A phenylalanine on a short helix is the landmark of this site. It is large, flat and greasy, and the helix and loop around it offer leucine, valine, methionine and tyrosine side chains, with an aspartate on a neighboring strand as the main charge. The target is a DUF7884 domain-containing protein from a bacterial candidate phylum, and the binder is a nanobody, a single antibody domain that grips with three loops, CDR1 to CDR3.

Every structure and every binding outcome here is a computer prediction; nothing has been measured.

Target sequence: MIARLLPSPTAARAAAILREVFSGIQGPLSFRLWDGTGVPLSGDKPLCMVAIKSPEAFLHLIRNPSPYHFAEAYVQGKIDLEGDLFSVMPVANQLEEVRLPLLQKLRLVLSLWRR
Starting nanobody sequence: QVQLVESGGGLVQAGGTLKLSCAASGSISYILQSAWYRQAPGKQRELVASITLNGRTIYADSVKGRFTISKDNAENTLYLRMNSLKPEDTAVYYCKAFVLQDRELGAYWGQGTQVTVSS

This is the structural model for those sequences.
């Protein structure tokens, strides 16, 4: 098997990954990618928008999804949070409860990405 | 554990000024958003003002131009300067903070400080 460096994801691929990762998770959040692509977690208007500013910021979040790395990315300006940040709690709690399966799912998605 | 303690409340005449403080203590990595809420007798708790880590602010329409939210990140302290106070501002004022601590996100409330504005 040949290991190769792959290019950064397009916004379309990142959107597909986010939809897969958050499948079954509902909350008043939406993502906005660097090209303006929206990825809502529910059909209703979001209370908080998570703006992911670059493919690098996206990769940073997906490699180790956790409340700590999310907050760290916000502090570093790699993502921006718009609106009611308190509304993140329900989504964060859902991620915390299923973290191991989610992390394994992310590894599988990322490995497919490198093919 | 994070604790929030409000101070600076009291009795003041209409038209007066008060400055509220909220000191956050405990094992805190970051305060991502802080806010002041208030609750008058018989009413629901309502947002007065909020400020994010990067300095974005939101104010309730009823307090715009009269109240100013600010923070001191070095001291983990949130402030509310209240000018031109009205009897309708009478309420218990609560501090709320969205905090990263020990790799978890949490929302915390203070115990409240009473503000009474006399006619």
């Amino acid at each position: 098997m040949i290991a190769r460096l792959l290019p950064s994801p397009t916004a379309a691929r990142a959107a597909a990954i986010l939809r897969e990762v958050f499948s079954g998770i509902q909350g008043p959040l939406s993502f906005r990618l660097w090209d303006g692509t929206g990825v809502p977690l529910s059909g209703d208007k979001p209370l908080c928008m998570v703006a992911i500013k670059s493919p690098e910021a996206f990769l940073h979040l997906i490699r180790n999804p956790s409340p700590y790395h999310f907050a760290e990315a916000y502090v570093q300006g790699k993502i921006d949070l718009e609106g009611d940040l308190f509304s993140v709690m329900p989504v964060a709690n859902q991620l915390e409860e299923v973290r191991l399966p989610l992390l394994q799912k992310l590894r599988l998605v990322l490995s497919l990405w490198r093919r | 554990q994070v604790q929030l303690v409000e101070s600076g409340g009291g009795l003041v005449q209409a038209g007066g000024t008060l400055k509220l403080s909220c000191a956050a203590s405990g094992s805190i990595s970051y305060i991502l958003q802080s806010a002041w809420y208030r609750q008058a007798p018989g009413k629901q708790r309502e947002l007065v003002a909020s400020i994010t880590l990067n300095g974005r602010t939101i104010y309730a329409d009823s307090v715009k131009g009269r109240f100013t939210i600010s923070k001191d990140n070095a001291e983990n302290t949130l402030y509310l300067r209240m000018n031109s106070l009205k009897p309708e501002d009478t309420a218990v004022y609560y501090c709320k903070a969205f905090v990263l601590q020990d790799r978890e996100l949490g929302a915390y409330w203070g115990q409240g400080t009473q503000v009474t504005v006399s006619s």

Numbering simply counts along each chain, so it won't match standard antibody schemes. The landmark is the target's Phe86, and the aspartate is its Asp80. In the starting model, the binder's Gln33, Ala35, Lys96 and Phe98 all meet Phe86, while its Arg56 forms a salt bridge with Asp80. Each step below makes two swaps in the best design so far, called the reference.

## Step 1: positions 30 and 100

Q: Is the binding of the nanobody to the target predicted to be lower or higher after tyrosine 30 to glutamate in CDR1 and leucine 100 to phenylalanine in CDR3?

A: Lower, so the reference stays as it was. Both new side chains keep their old neighbors: Glu30 sits against the target's Val75, and Phe100 against its Tyr68 and Ala71. The binder's Leu32 loses Ala71 but gains a backbone hydrogen bond to Tyr74. One plausible reason is that a charged glutamate suits greasy Val75 poorly, though the two swaps can't be separated.

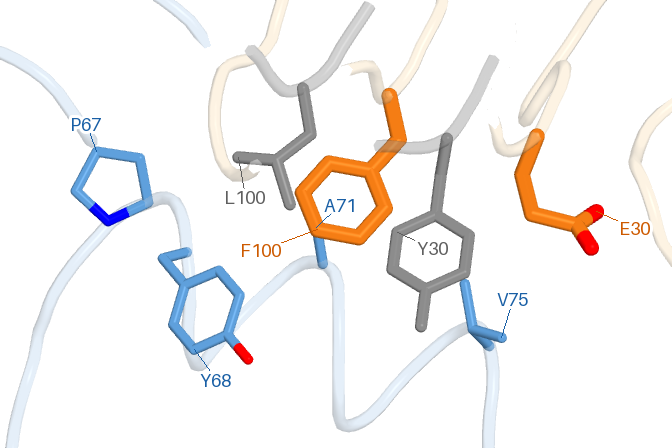
Tyrosine 30 to glutamate and leucine 100 to phenylalanine, with old side chains gray, new ones orange and the target's Pro67, Tyr68, Ala71 and Val75 blue. Dashes in these pictures mark polar contacts in a single prediction; the discussion ignores those that don't recur across predictions.

## Step 2: positions 100 and 106

Q: I'm tempted to drop leucine 100 to isoleucine and glycine 106 to tyrosine, both in CDR3, from the panel. Would that mean missing a better predicted binder?

A: No, the pair is predicted to bind about the same, and the reference is unchanged. Ile100 rests on the target's Tyr68 and Ala71 just as Leu100 does, probably because the two side chains are equally greasy and similar in size. Gly106 only grazes Met89, and Tyr106 makes no lasting contact with the target.

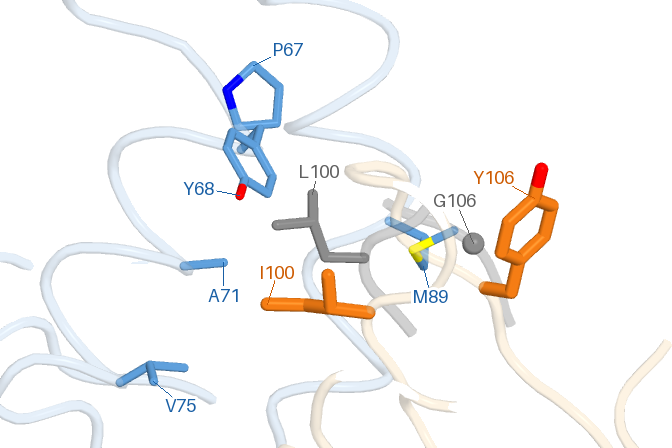
Leucine 100 to isoleucine and glycine 106 to tyrosine, near the target's Pro67, Tyr68, Ala71, Val75 and Met89.

## Step 3: positions 33 and 98

Q: Which better describes the variant with glutamine 33 to asparagine in CDR1 and phenylalanine 98 to leucine in CDR3: a stronger predicted binder than the reference, or a weaker one?

A: A stronger one, and both swaps carry forward. Gln33 touches Leu85 and Phe86 and hydrogen-bonds to the backbone of Leu85; Asn33 keeps only the contact with Leu85. Leu98 stays on Phe86 and Met89, trading Leu85 for Val88. Leu100 also reaches Pro67. Perhaps the smaller, still greasy leucine fits this patch better, but the pair came together, so the credit is shared.

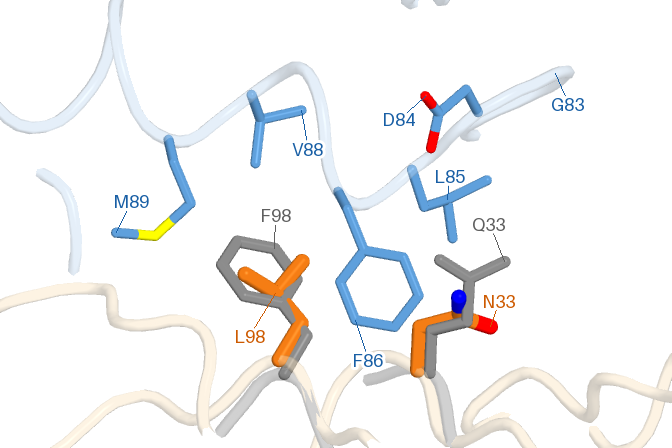
Glutamine 33 to asparagine and phenylalanine 98 to leucine, near the target's Gly83, Asp84, Leu85, Phe86, Val88 and Met89.

## Step 4: positions 33 and 105

Q: Is predicted binding lower or higher after asparagine 33 to arginine in CDR1 and leucine 105 to valine in CDR3?

A: Much lower, and the reference holds. In it, Asn33 touches the target's Leu85, and Leu105 lies against Met89 and Ala92. The model can't place the variant reliably, so its new contacts can't be read. A long, charged arginine is a likely misfit beside Leu85, but valine's part is unknown.

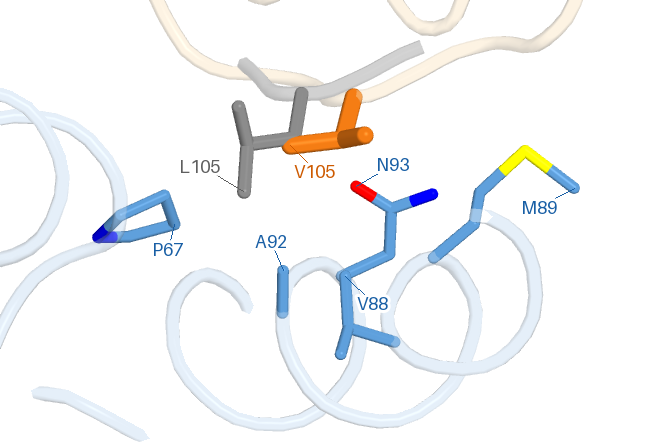
Leucine 105 to valine, near the target's Pro67, Val88, Met89, Ala92 and Asn93.

## Step 5: positions 33 and 56

Q: I'm tempted to drop asparagine 33 to leucine in CDR1 and arginine 56 to lysine in CDR2. Would that mean missing a better predicted binder?

A: No, it is expected to bind about the same, so neither swap is kept. Leu33 touches Phe86 as well as Leu85. Lys56 retains the salt bridge to the target's Asp80 but loses arginine's hydrogen bond to the backbone of Leu81. Keeping the positive charge may be what matters most here, though a gain at 33 could be hiding a small loss at 56.

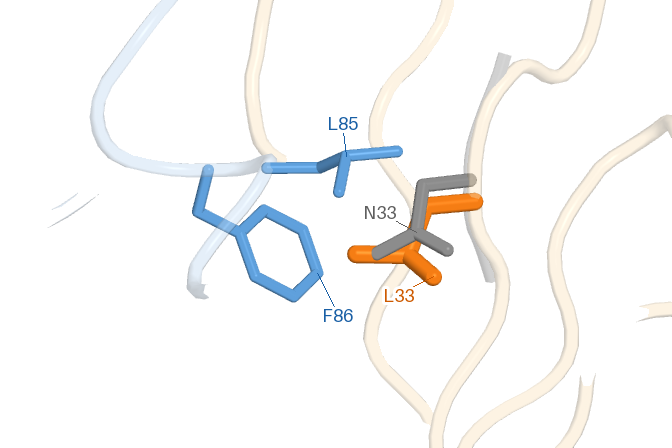
Asparagine 33 to leucine, beside the target's Leu85 and Phe86.

## Step 6: positions 54 and 96

Q: Which better describes the variant with asparagine 54 to serine in CDR2 and lysine 96 to tryptophan in CDR3: a stronger predicted binder than the reference, or a weaker one?

A: A weaker one, so the reference stays. Trp96 covers Leu85 as well as Phe86, yet the whole binder shifts in the model. Asn33 gains hydrogen bonds to Tyr74 and to the backbone of Leu81, while Leu32 loses Ala71, Ala35 loses Phe86 and Arg56 loses its bond to Leu81's backbone. Tryptophan's bulk may be forcing that shift. Position 54 makes little contact either way.

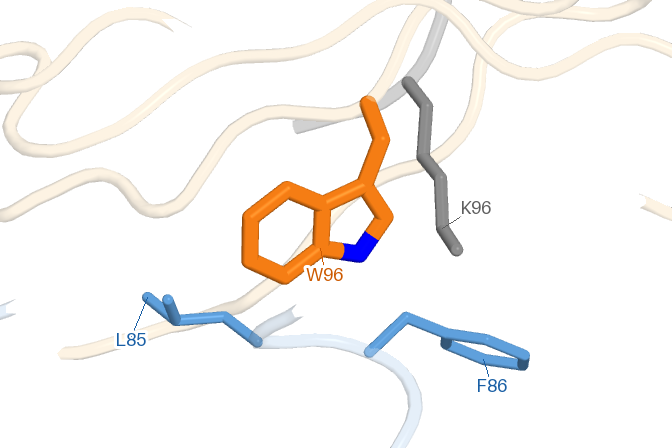
Lysine 96 to tryptophan, beside the target's Leu85 and Phe86.

## Step 7: positions 52 and 105

Q: Is predicted binding lower or higher after threonine 52 to glutamine in CDR2 and leucine 105 to serine in CDR3?

A: Much lower, and neither swap is kept. Gln52 actually gains contacts: it stays on the target's Leu85, touches and hydrogen-bonds to Tyr74, and bonds to the backbone of Leu81. Ser105, though, merely brushes Pro67 and Met89, where Leu105 lies firmly on Met89 and Ala92. Losing that greasy contact is the likelier cause, though not an isolated one.

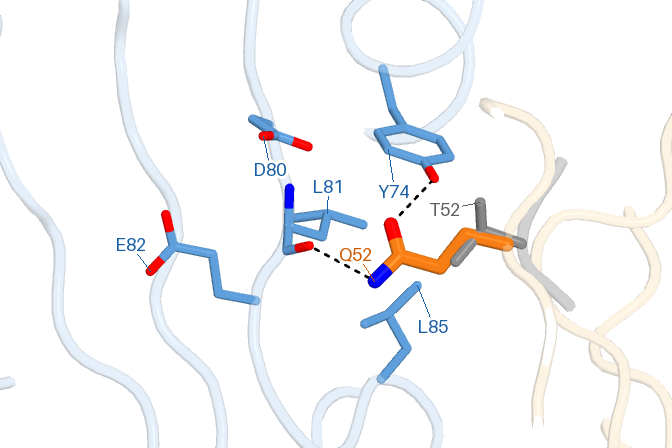
Threonine 52 to glutamine, near the target's Tyr74, Asp80, Leu81, Glu82 and Leu85.

## Step 8: positions 56 and 96

Q: I'm tempted to drop arginine 56 to threonine in CDR2 and lysine 96 to tyrosine in CDR3. Would that mean missing a better predicted binder?

A: No, drop it; predicted binding falls a long way. Thr56 has no lasting contact with the target, so both the salt bridge to Asp80 and the bond to Leu81's backbone vanish. Tyr96 still covers Phe86, but the binder shifts and Leu100 lets go of Pro67. Losing the positive charge opposite Asp80 probably hurts, with tyrosine's share unresolved. The reference is unchanged.

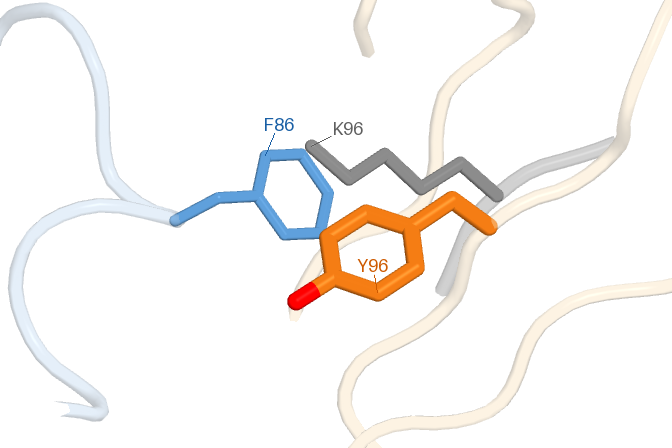
Lysine 96 to tyrosine, beside the target's Phe86.

## Step 9: positions 97 and 98

Q: Which better describes the variant with alanine 97 to threonine and leucine 98 to serine, both in CDR3: a stronger predicted binder than the reference, or a weaker one?

A: A weaker one, and the reference stays. Ser98 still meets the target's Phe86 and Met89 but loses Val88. Residue 97 touches Phe86 only lightly before and after. Asn33 picks up a contact and a hydrogen bond with Tyr74, which evidently doesn't make up the difference. Small, polar serine is likely a poor match for such a greasy patch.

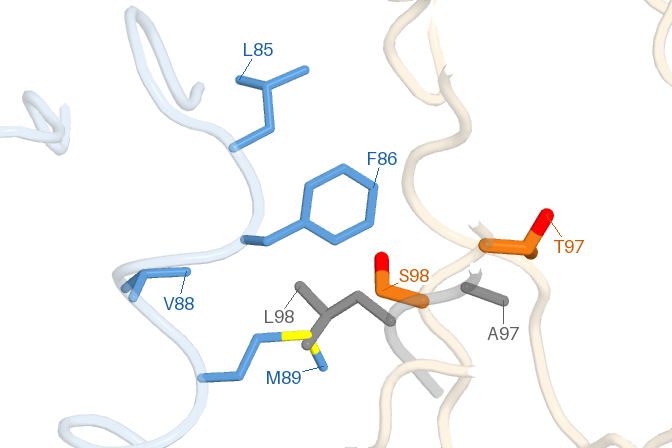
Alanine 97 to threonine and leucine 98 to serine, near the target's Leu85, Phe86, Val88 and Met89.

## Step 10: positions 32 and 52

Q: Is predicted binding lower or higher after leucine 32 to proline in CDR1 and threonine 52 to tryptophan in CDR2?

A: Much lower, so both swaps are set aside. In the reference, Leu32 sits on the target's Ala71 and Tyr74, and Thr52 on Leu85. The variant has no trustworthy modeled pose, so there are no new contacts to compare. Proline's rigid ring may disturb the CDR1 loop, and tryptophan is far bulkier than threonine; either could be responsible.

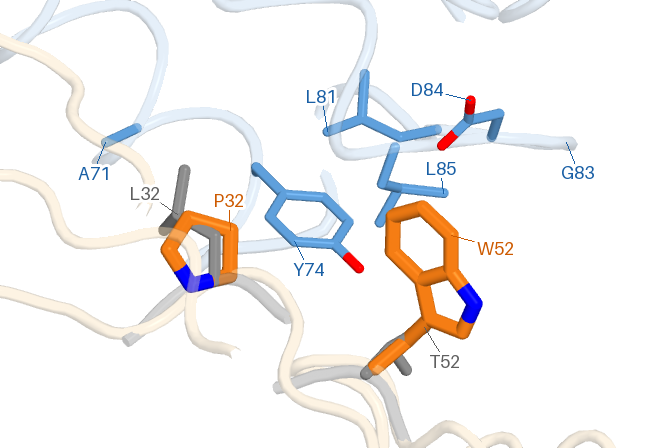
Leucine 32 to proline and threonine 52 to tryptophan, laid onto the earlier pose near the target's Ala71, Tyr74, Leu81, Gly83, Asp84 and Leu85.

## Step 11: positions 102 and 107

Q: I'm tempted to drop aspartate 102 to asparagine and alanine 107 to aspartate, both in CDR3, from the panel. Would that mean missing a better predicted binder?

A: Yes, keep it; it is predicted to bind better, and both swaps join the reference. Residue 102 has no lasting contact with the target before or after. Ala107 just grazes Phe86 and Met89, whereas Asp107 settles against Met89. Leu100 loses Pro67. Contacts alone don't explain the gain, since an acid beside methionine isn't an obvious match.

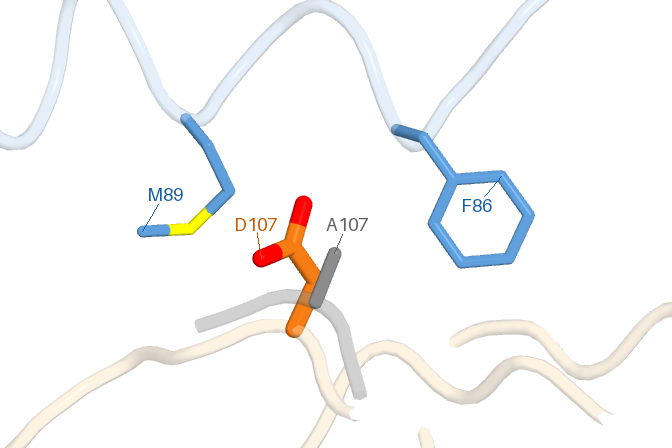
Alanine 107 to aspartate, near the target's Phe86 and Met89.

## Step 12: positions 32 and 34

Q: Which better describes the variant with leucine 32 to phenylalanine and serine 34 to arginine, both in CDR1: a stronger predicted binder than the reference, or a weaker one?

A: A much weaker one, and the reference holds. There, Leu32 rests on the target's Ala71 and Tyr74, and Ser34 skims Phe86. The variant's modeled pose can't be trusted, so its contacts say nothing. Both new side chains are larger, and arginine adds a charge near greasy Phe86; crowding is a reasonable guess.

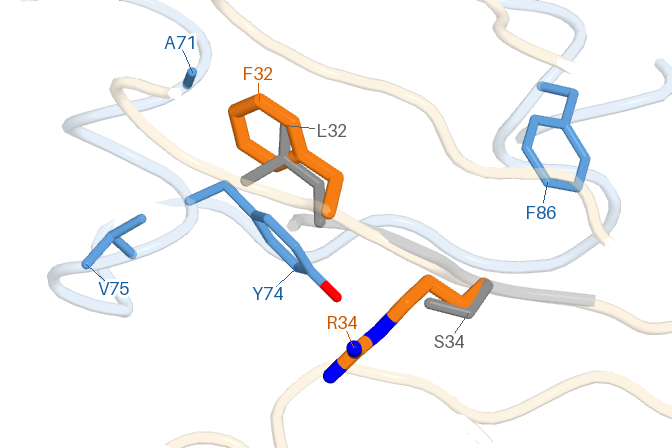
Leucine 32 to phenylalanine and serine 34 to arginine, laid onto the earlier pose near the target's Ala71, Tyr74, Val75 and Phe86.

## Step 13: positions 56 and 107

Q: Is predicted binding lower or higher after arginine 56 to asparagine in CDR2 and aspartate 107 to glycine in CDR3?

A: Much lower, so the reference keeps Arg56 and Asp107. Asn56 only skims the target's Leu81 and Glu82, without the salt bridge to Asp80 or the bond to Leu81's backbone. Gly107 has just a faint contact with Met89. Leu105 gains Pro67, to no evident benefit. The missing charge at 56 is a likely culprit, but the change at 107 may add to it.

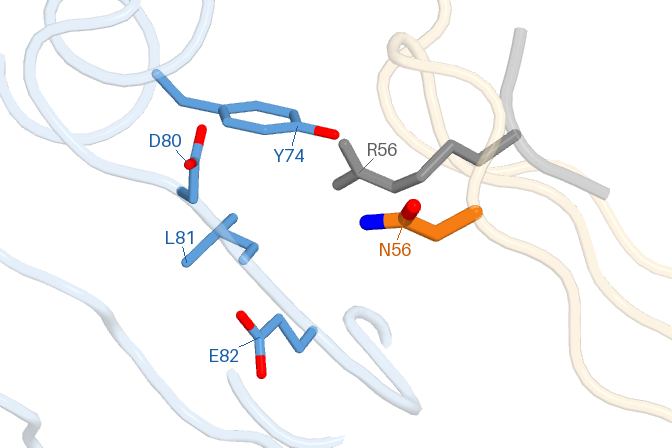
Arginine 56 to asparagine, near the target's Tyr74, Asp80, Leu81 and Glu82.

## Step 14: positions 30 and 99

Q: I'm tempted to drop tyrosine 30 to serine in CDR1 and valine 99 to isoleucine in CDR3. Would that mean missing a better predicted binder?

A: Yes, keep it; it is predicted to bind better, and both swaps carry forward. Tyr30 lies on the target's Val75, while Ser30 only skims it. Residue 99 has no lasting contact with the target in either version. The contacts, if anything, shrink, so they don't explain the improvement.

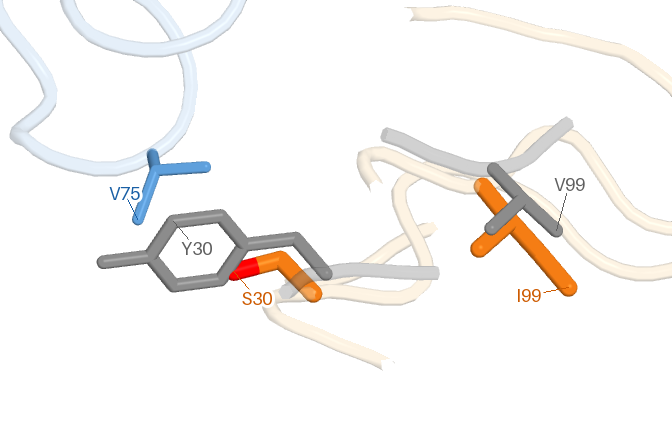
Tyrosine 30 to serine and valine 99 to isoleucine, with the target's Val75.

## Step 15: positions 55 and 104

Q: Which better describes the variant with glycine 55 to aspartate in CDR2 and glutamate 104 to tyrosine in CDR3: a stronger predicted binder than the reference, or a weaker one?

A: A weaker one, so the reference stays. Neither original residue has a steady partner on the target. Asp55 doesn't find one, and Tyr104 only grazes Tyr68. Leu98 loses Val88. Asp55 does add negative charge to the loop that faces Asp80, which could be unfavorable, but the contacts don't settle it.

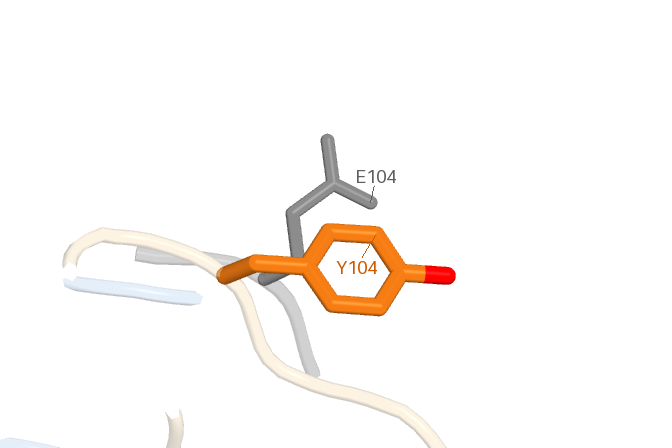
Glutamate 104 to tyrosine, with no target residue close enough to be drawn.

## Step 16: positions 33 and 56

Q: Is predicted binding lower or higher after asparagine 33 to methionine in CDR1 and arginine 56 to tyrosine in CDR2?

A: Much lower, despite several new contacts, and the reference is unchanged. Met33 adds the target's Asp84 to Leu85 and Phe86. Tyr56 leans on Glu82, Asn54 reaches Tyr74 and Asp80, and Ile58 meets Gly83. But the salt bridge to Asp80 and the bond to Leu81's backbone are gone, and Leu98 loses Val88. An uncharged tyrosine probably can't replace arginine here, though methionine may share the blame.

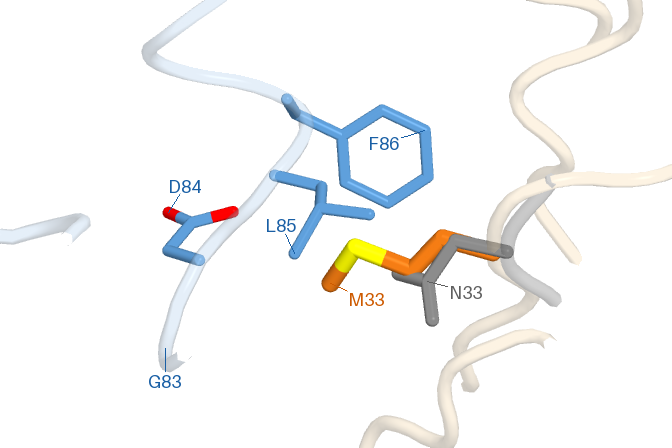
Asparagine 33 to methionine, near the target's Gly83, Asp84, Leu85 and Phe86.

## Step 17: positions 101 and 104

Q: I'm tempted to drop glutamine 101 to serine and glutamate 104 to tyrosine, both in CDR3. Would that mean missing a better predicted binder?

A: No, it is predicted to bind about the same, and the reference doesn't change. None of the four side chains involved holds a steady contact with the target, which fits the flat result. Leu105 does gain Pro67. Tyr104 also appears in step 15's weaker variant, so aspartate 55 looks the likelier problem there, unless serine 101 is compensating here.

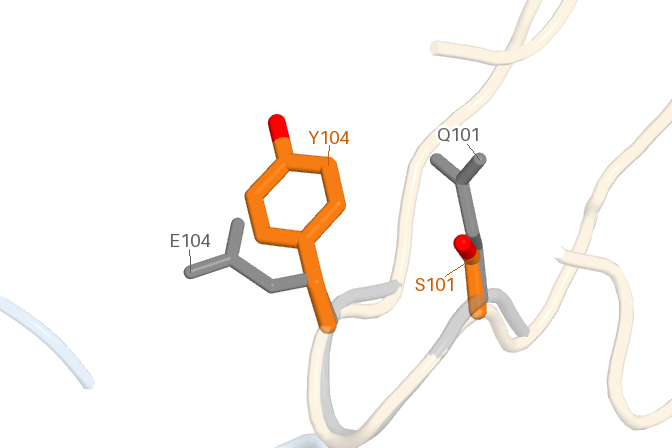
Glutamine 101 to serine and glutamate 104 to tyrosine, with no target residue close enough to be drawn.

## Step 18: positions 35 and 96

Q: Which better describes the variant with alanine 35 to leucine in CDR1 and lysine 96 to serine in CDR3: a stronger predicted binder than the reference, or a weaker one?

A: A much weaker one, and neither swap is kept. In the reference, Ala35 and Lys96 both sit against the target's Phe86. The model gives the variant no dependable pose, so the cause can't be read from contacts. Leucine may be too large where alanine fits, and serine too short to replace lysine's reach.

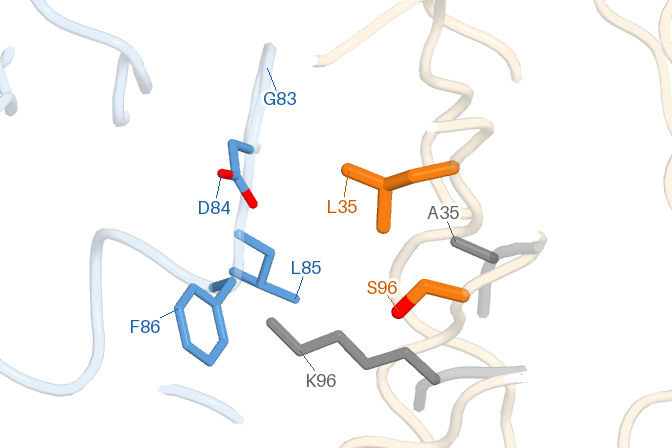
Alanine 35 to leucine and lysine 96 to serine, near the target's Gly83, Asp84, Leu85 and Phe86.

## What this target wants from a binder

The best design overall is the reference from step 14. It combines the swaps from steps 3, 11 and 14, and is predicted to bind far better than the start.

Final nanobody sequence: QVQLVESGGGLVQAGGTLKLSCAASGSISSILNSAWYRQAPGKQRELVASITLNGRTIYADSVKGRFTISKDNAENTLYLRMNSLKPEDTAVYYCKALILQNRELGDYWGQGTQVTVSS

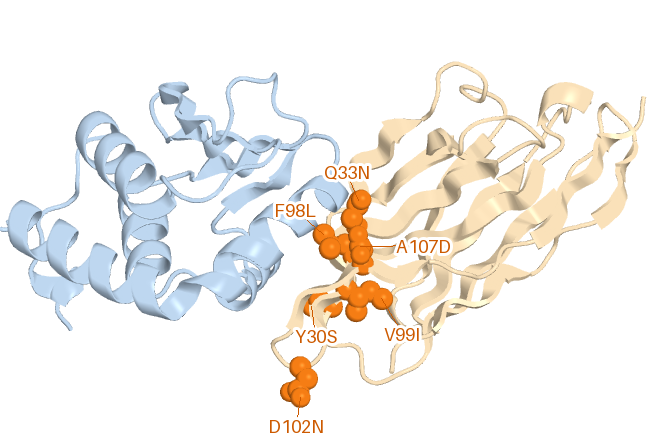
The whole final complex, target pale blue and nanobody pale orange, with the side chains that differ from the start as orange spheres.

The predictions favor a positive charge at binder position 56, facing the target's Asp80. Lysine appears in a variant that holds level, while threonine, asparagine and tyrosine all appear in much weaker ones, each alongside another swap.

They also favor greasy, medium-sized side chains in CDR3. Leucine suits position 98, against Phe86, Val88 and Met89; serine there comes with a loss. Leucine or isoleucine serves at 100, beside Tyr68 and Ala71. Leucine is the safe choice at 105, since valine and serine both arrive in much weaker variants.

Around Phe86 and Leu85, restraint looks wise. Keep alanine at 35, lysine at 96 and threonine at 52, and leucine at 32 for Ala71 and Tyr74; every replacement tried at these positions sits in a weaker variant. Position 33 accepts asparagine and perhaps leucine, while arginine and methionine are doubtful.

Serine at 30 and aspartate at 107 belong to improved pairs, but their own shares are unproven. Glutamate at 30 is best avoided. Above all, the predictions warn against counting contacts: several variants gain new ones and are still expected to bind worse.